Engineer: The starting design is an antibody Fv against an FGGY family carbohydrate kinase from Burkholderiaceae, possibly just one domain of it.

The target sequence is: MFLGIDLGTTELKALLLADNGHVVGTARYPLEISRPRHRWSEQDPEDWWRATRIALATLRKNYPDAFARI

The starting Fv is: VH: EVHLVESGGGLVQPGRSLRLSCAASGFTFSDNAMHWVRQAPGKGLEWVSDINHDGSNIGYADSVKGRFTVSRDNAKNSLYLQMNSLRGEDTAIYYCAKDLGLNAADDDDIIAVWGQGTTVTVSS VL: DIQMTQSPILLSASVGDRVTITCRASQSIDSYVNWYQQRTNGSPRLLIYADRFRASGVPSRFSGSGSGTDFTLTINSLQPDDEADYYCQQVDADKPVTFGAGTRLEIK

A model of the two together, with the target as the first chain:
């Protein structure tokens, strides 16, 4: 059982993958893009750490047996 | 439009049982986790129970564990709460609620759409 | 279980004011906090989910923030229709969902 994490610009997506490559479950959590008054974008590293913990907690709640075999 | 209608509330004596029903429409019921939340008169909200899309993952608040049983019938688009050994502290409005469902079938514990509630009064 | 301490219990403010309602968790939250509004004689309504995202149809004057143990709901430019009770709700994958005791917001 494997865990995949896809960190995008607008969301983090976590996947549980079986050894045969099938997706057992997914969880996603929106990411906030900070835009100061200047025209640039940035992401707070604490936001993606938090998004990761939330996505993992969602997978653990909904797929507890699969999550335990990571 | 999502529509949730609770029924089955009423006045009952302590120690008795009551079964609440919730009829759901306007969404694919079998793809969504559901919740029961209650509110005692003049008090705040208390989460009671949740159930994922197929009933394979169920949670209860400690105050009701062992006495209440949540179930669903996806063929009838219905959610149920069987309440046994009722006590005065169970007196409340009981809300049926739909999880937001950021991932269909998942239980996110984000309680997005609420019914109007059904009142349960436990009194001698 | 995680205790959520909401403050203030009662808040009185005027139209146009900026108000802040806080929730403090008894221990760090693994998942997130959601915020609900309940008008008199109404059902609860989801306002903010996952700490800071507005639910569909919620005006932009509502915002959420916080992390760890401290979470806030802010209402900018208070409107008459904002008179209601407000509840925070914690989510932790390993523990039962709990709500704060509520904050009553009254409009002068």

How does it sit?

Analyst: It has no reliably predicted placement. All structures and binding effects here are computed, and only experiments could confirm them. Numbering runs sequentially along each chain. Binder residues carry HC or LC, for heavy or light chain; unprefixed residues are the target's.

Engineer: What about HC N57D with LC I29L, in CDR-H2 and CDR-L1?

Analyst: Neither original residue has a defined partner. The pair is predicted to weaken binding and is dropped. The placement stays uncertain, so contacts offer no explanation.

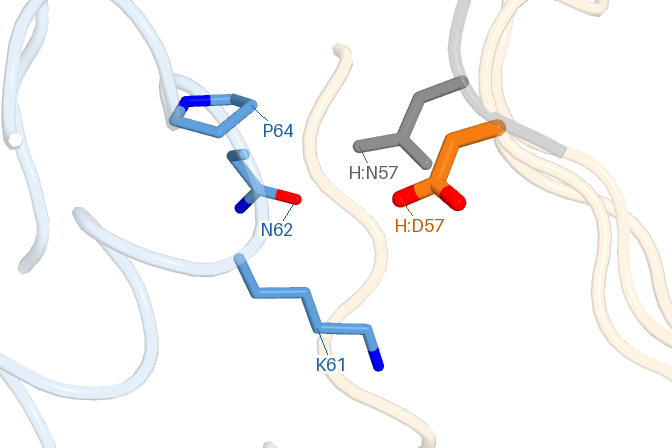
HC N57D near target K61, N62 and P64, with the old side chain gray, the new one orange and target residues blue. Each close-up shows one of several predicted models, with close polar atoms joined by dashes; the text counts only contacts that most of the models share.

Engineer: And HC D109N in CDR-H3 with LC A50G in CDR-L2?

Analyst: Again there are no dependable contacts beforehand. This mutant is predicted to be neutral and is not kept, although HC N109 lies against K61 and LC G50 grazes Y29 and I54.

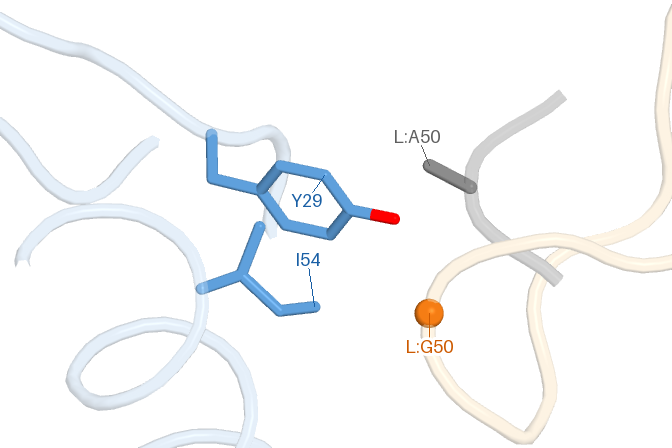
LC A50G with target Y29 and I54.

Engineer: How does HC N57Q fare with LC D94H, in CDR-L3?

Analyst: Both positions start without clear partners. The result is a predicted loss, and the still unsettled pose reveals no cause.

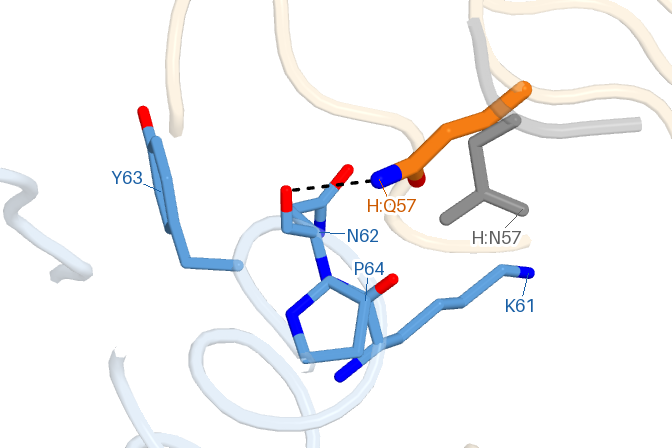
HC N57Q near target K61, N62, Y63 and P64.

Engineer: What about HC I111S in CDR-H3 with LC D30N in CDR-L1?

Analyst: Neither has an established contact beforehand. Together they give a large predicted gain, and this mutant becomes the parent sequence. A defined pose emerges, with LC N30 resting against helical R53 and hydrogen bonding to it. HC S111 makes no consistent contact, but losing a hydrophobic side chain might reshape its loop. Either mutation could be responsible.

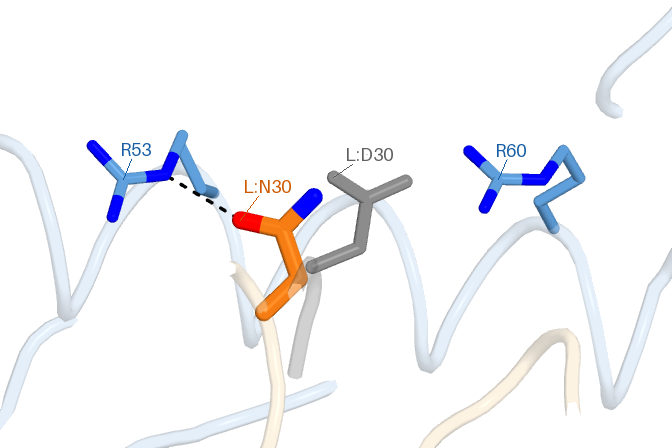
LC D30N with target R53 and R60.

Engineer: What does LC A50W do?

Analyst: The alanine sits against Y29 and P30 on a target strand. Tryptophan is predicted to be severely damaging. It touches the same pair, but LC F53 loses L31, suggesting that the bulky ring pushes neighboring contacts apart.

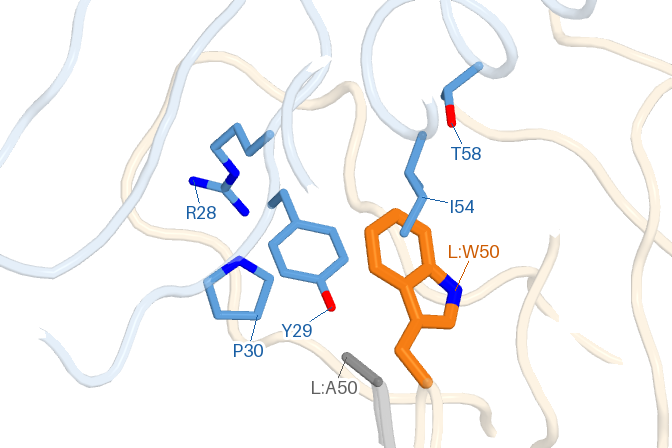
LC A50W among target R28, Y29, P30, I54 and T58.

Engineer: And HC S56V with LC S31I?

Analyst: HC S56 skims P64, while the LC S31 backbone hydrogen bonds to R50. The pair is predicted to be deleterious. HC V56 grazes D65, and LC I31 moves against A57 and K61. Bonds form to R28 and Y29, but those to R50, R53 and the N62 backbone go, apparently a poor exchange.

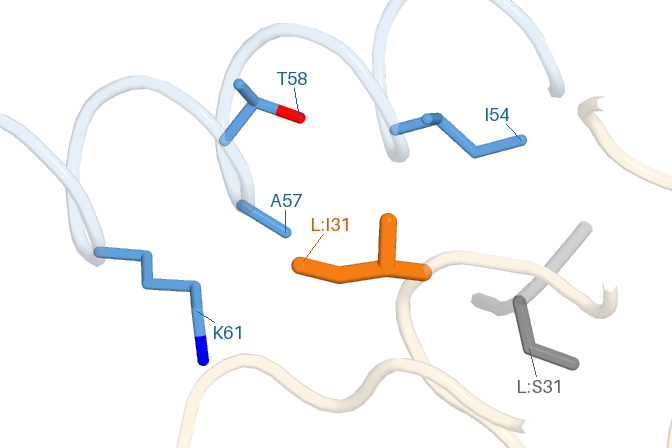
LC S31I with target I54, A57, T58 and K61.

Engineer: What if HC N57Q accompanies the reversion LC N30D?

Analyst: HC N57 bonds to the K61 backbone, and LC N30 to R53. Predicted binding is about unchanged, so the parent sequence stays. HC Q57 rests on P64 and bonds to the N62 backbone disappear, while salt bridges join LC D30 to R53 and LC R52 to D47. These may offset each other. The reversion also hints that HC I111S matters in the earlier gain.

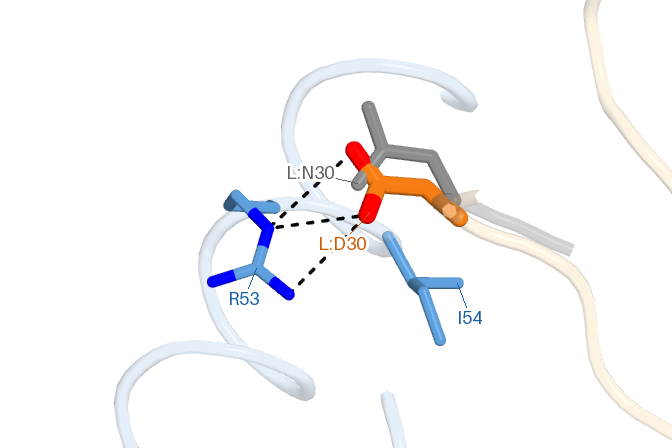
LC N30D with target R53 and I54.

Engineer: What about HC D107A in CDR-H3?

Analyst: The aspartate only brushes R28. Alanine is predicted to weaken binding and makes no lasting contact. The acid may attract the arginine from a distance or support the loop.

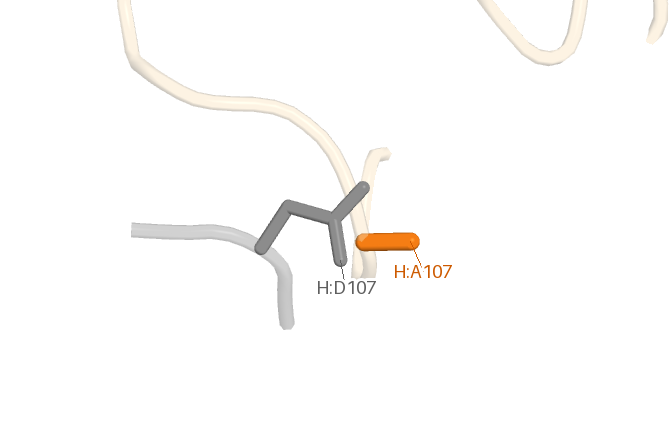
HC D107A, with no target residue near enough to draw.

Engineer: And HC D50Y with HC D108Y?

Analyst: HC D50 forms a salt bridge with K61, and HC D108 grazes R28. This is a predicted loss. HC Y50 lies against K61 and bonds to N62, while HC Y108 remains marginal. Losing the charge pair is a plausible cause, though neither mutation is isolated.

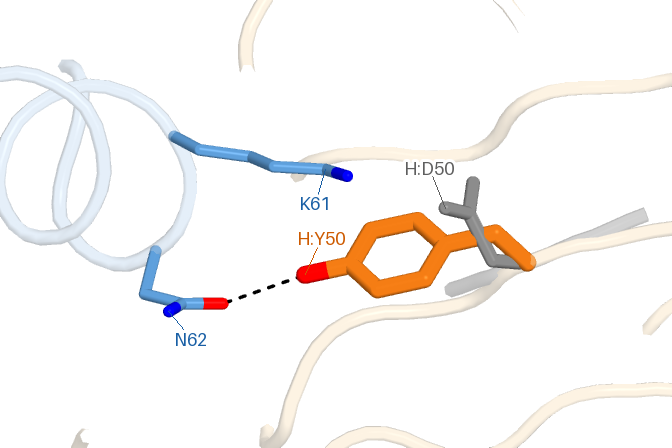
HC D50Y with target K61 and N62.

Engineer: How does HC N103S fare, in CDR-H3?

Analyst: The asparagine rests on N62, and its backbone bonds to Y63. Serine is predicted to be beneficial and joins the parent sequence. It keeps both contacts and adds a hydrogen bond to N62, while the HC G101 backbone gains one to R28. The shorter side chain probably lets the loop settle closer.

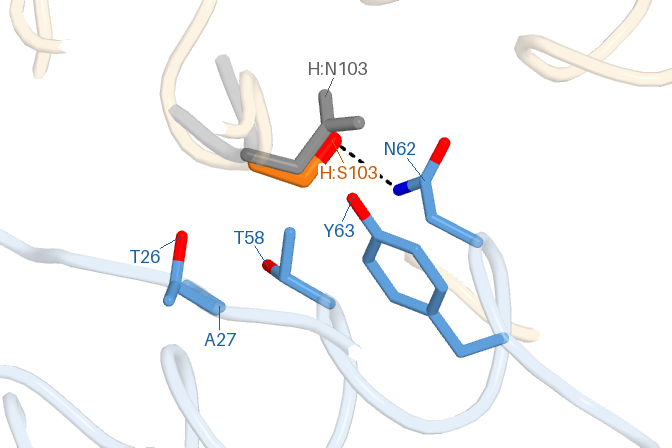
HC N103S among target T26, A27, T58, N62 and Y63.

Engineer: What about LC A50S?

Analyst: The alanine still meets Y29 and P30. Serine is predicted to be tolerated, without an advantage worth keeping. It touches the same residues, consistent with a site suited to small side chains.

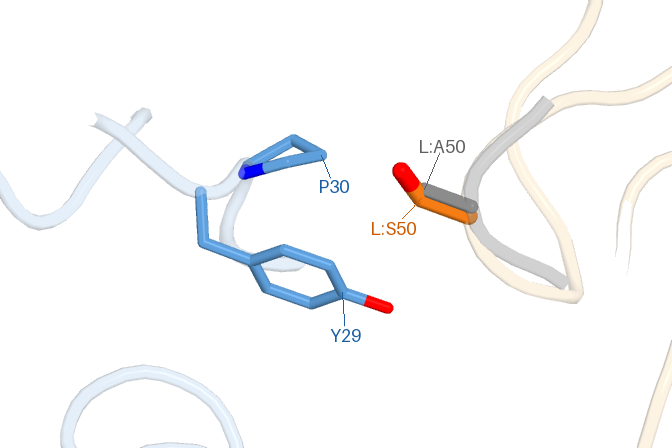
LC A50S with target Y29 and P30.

Engineer: And HC I110Y with LC I29D?

Analyst: HC I110 leans on R28, while LC I29 has no regular partner. The pair is predicted to strengthen binding, and both mutations enter the parent sequence. HC Y110 spans R28 and P30 and hydrogen bonds to E11, as suits a ring with a polar tip. The LC D29 backbone bonds to R53, and HC S103 gains a bond to the T26 backbone. Credit cannot be divided between the mutations.

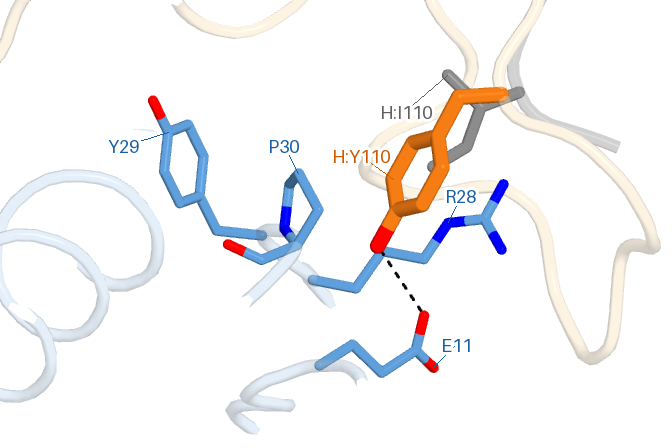
HC I110Y with target E11, R28, Y29 and P30.

Engineer: What about HC A33I in CDR-H1 with HC N57S?

Analyst: HC A33 just reaches N62, and HC N57 bonds to the K61 backbone. The predicted effect is neutral, so neither is kept. HC I33 presses against K61 and N62, and HC S57 bonds to K61. CDR-H3 loses packing on T58 and Y63, perhaps cancelling the benefit.

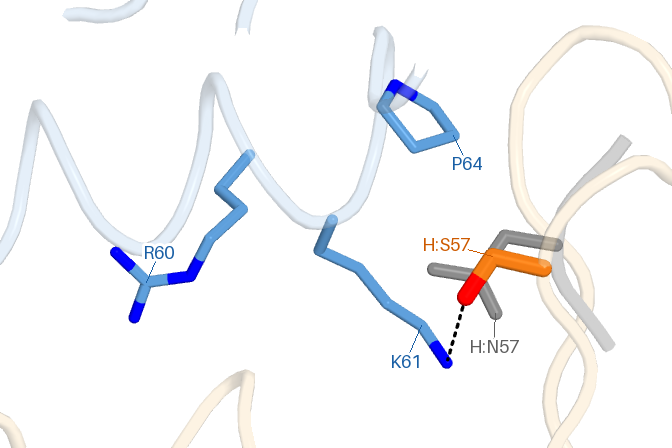
HC N57S near target R60, K61 and P64.

Engineer: And HC S103W with LC Y32M?

Analyst: HC S103 bonds to T26 and N62 and touches Y63; LC Y32 covers Y29 and I54. The predicted loss is large. HC W103 contacts A27, T58 and N62 without those hydrogen bonds, and LC M32 retains only Y29. Crowding a polar site and uncovering a hydrophobic one could both contribute.

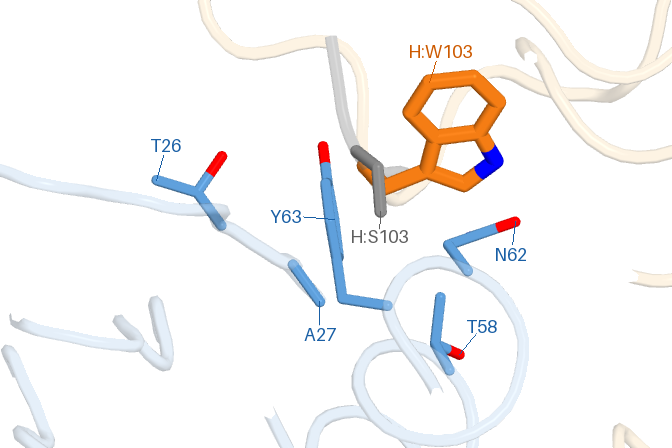
HC S103W among target T26, A27, T58, N62 and Y63.

Engineer: How about LC R52K with LC A93G?

Analyst: LC R52 touches E32 but lies near the like-charged R50; LC A93 rests on A57 and K61. The mutant is predicted to be neutral and is set aside. LC K52 gains a salt bridge to E32 while LC G93 largely loses its packing, possibly an even trade.

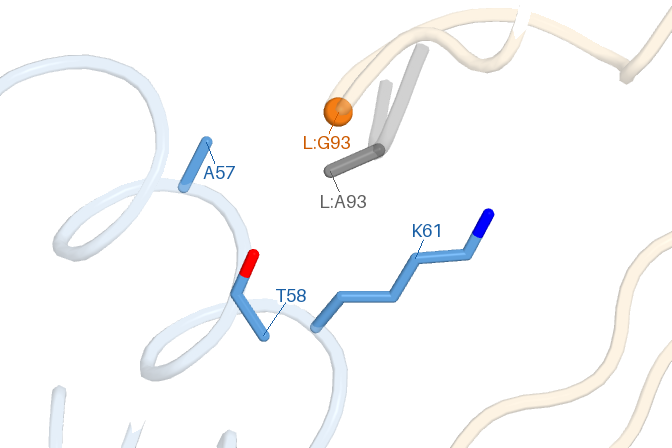
LC A93G with target A57, T58 and K61.

Engineer: And HC S56M with HC D109Y?

Analyst: The originals only skim P64 and R28, respectively. Predicted binding hardly moves, and the parent sequence stands. HC M56 finds no steady partner. HC Y109 lies against R28, but the HC G101 bond to that arginine goes, which may erase any benefit.

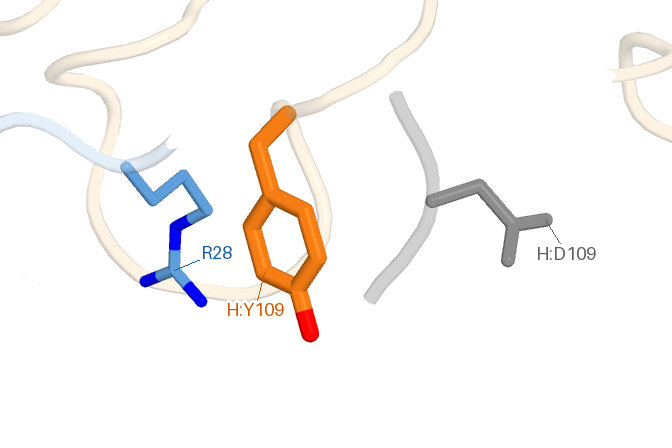
HC D109Y with target R28, the old binder overlaid on the new pose.

Engineer: What about HC L102E with LC A50S?

Analyst: HC L102 touches T58 and pairs backbone to backbone with R28; LC A50 meets Y29 and P30. Both mutations together are predicted to be tolerated, but are not adopted. These contacts persist, probably because backbone bonding does not require leucine and serine remains small.

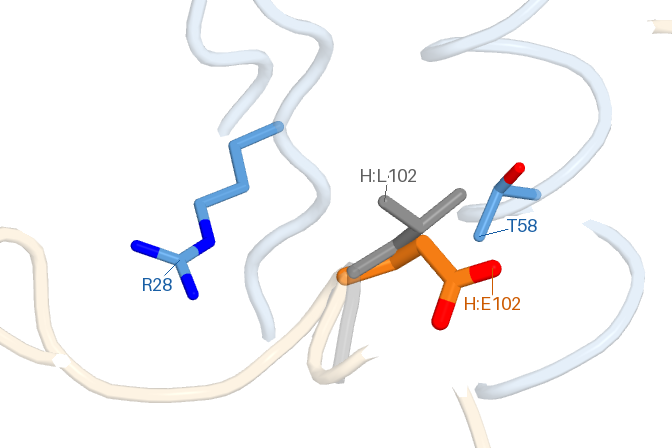
HC L102E with target R28 and T58.

Engineer: And HC S103N with HC Y110L?

Analyst: The serine bonds to T26 and N62, and the tyrosine bonds to E11 while covering R28 and P30. The pair is predicted to be deleterious. Those bonds vanish: HC N103 touches N62 and bonds to Y63 through its backbone, and HC L110 keeps only R28. This fits the earlier preference for serine, though the tyrosine's separate contribution remains uncertain.

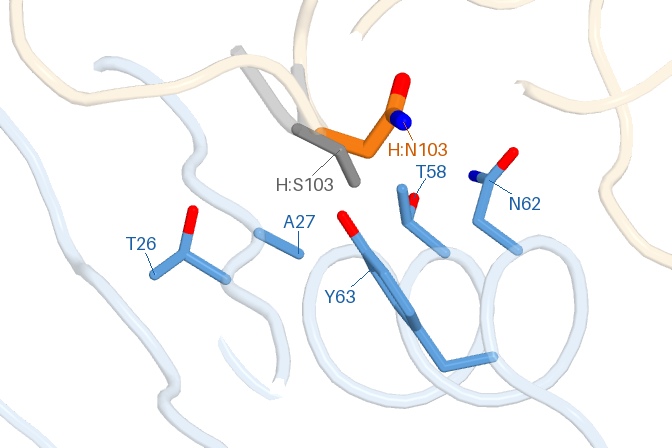
HC S103N among target T26, A27, T58, N62 and Y63.

Engineer: Which design is best overall?

Analyst: The one carrying HC N103S, I110Y and I111S with LC I29D and D30N. It has a confident modelled interface and a large predicted gain over the start.

Its sequence is: VH: EVHLVESGGGLVQPGRSLRLSCAASGFTFSDNAMHWVRQAPGKGLEWVSDINHDGSNIGYADSVKGRFTVSRDNAKNSLYLQMNSLRGEDTAIYYCAKDLGLSAADDDDYSAVWGQGTTVTVSS VL: DIQMTQSPILLSASVGDRVTITCRASQSDNSYVNWYQQRTNGSPRLLIYADRFRASGVPSRFSGSGSGTDFTLTINSLQPDDEADYYCQQVDADKPVTFGAGTRLEIK

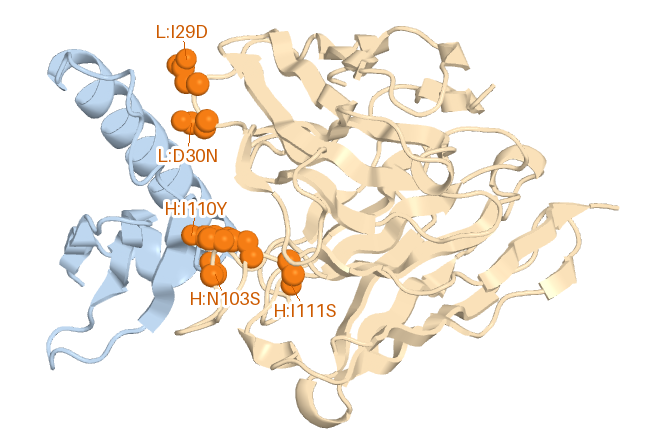
The final complex, with the target pale blue, the binder pale orange and side chains differing from the start as orange spheres.

Engineer: What does this target want from a binder?

Analyst: The predictions favor gripping both the T26 to E32 stretch and the helix running from R50 to N62. Along the first, HC G101 and HC L102 offer backbone bonds to R28, and tyrosine at HC 110 reaches E11 and P30. Small, polar serine at HC 103 links T26 with N62, while LC 50 suits alanine or serine and LC Y32 covers Y29 and I54.

The helix's basic residues pair with acids: HC D50 with K61, LC D51 with R50 and LC D94 with R60. Polar HC N52, HC H53 and HC N57 bond to the backbone at K61 and N62. The predictions also favor retaining HC D107 and the pair HC S111 and LC N30. They disfavor bulk at LC 50, probably also at HC 103, and trading established hydrogen bonds or salt bridges for hydrophobic contact.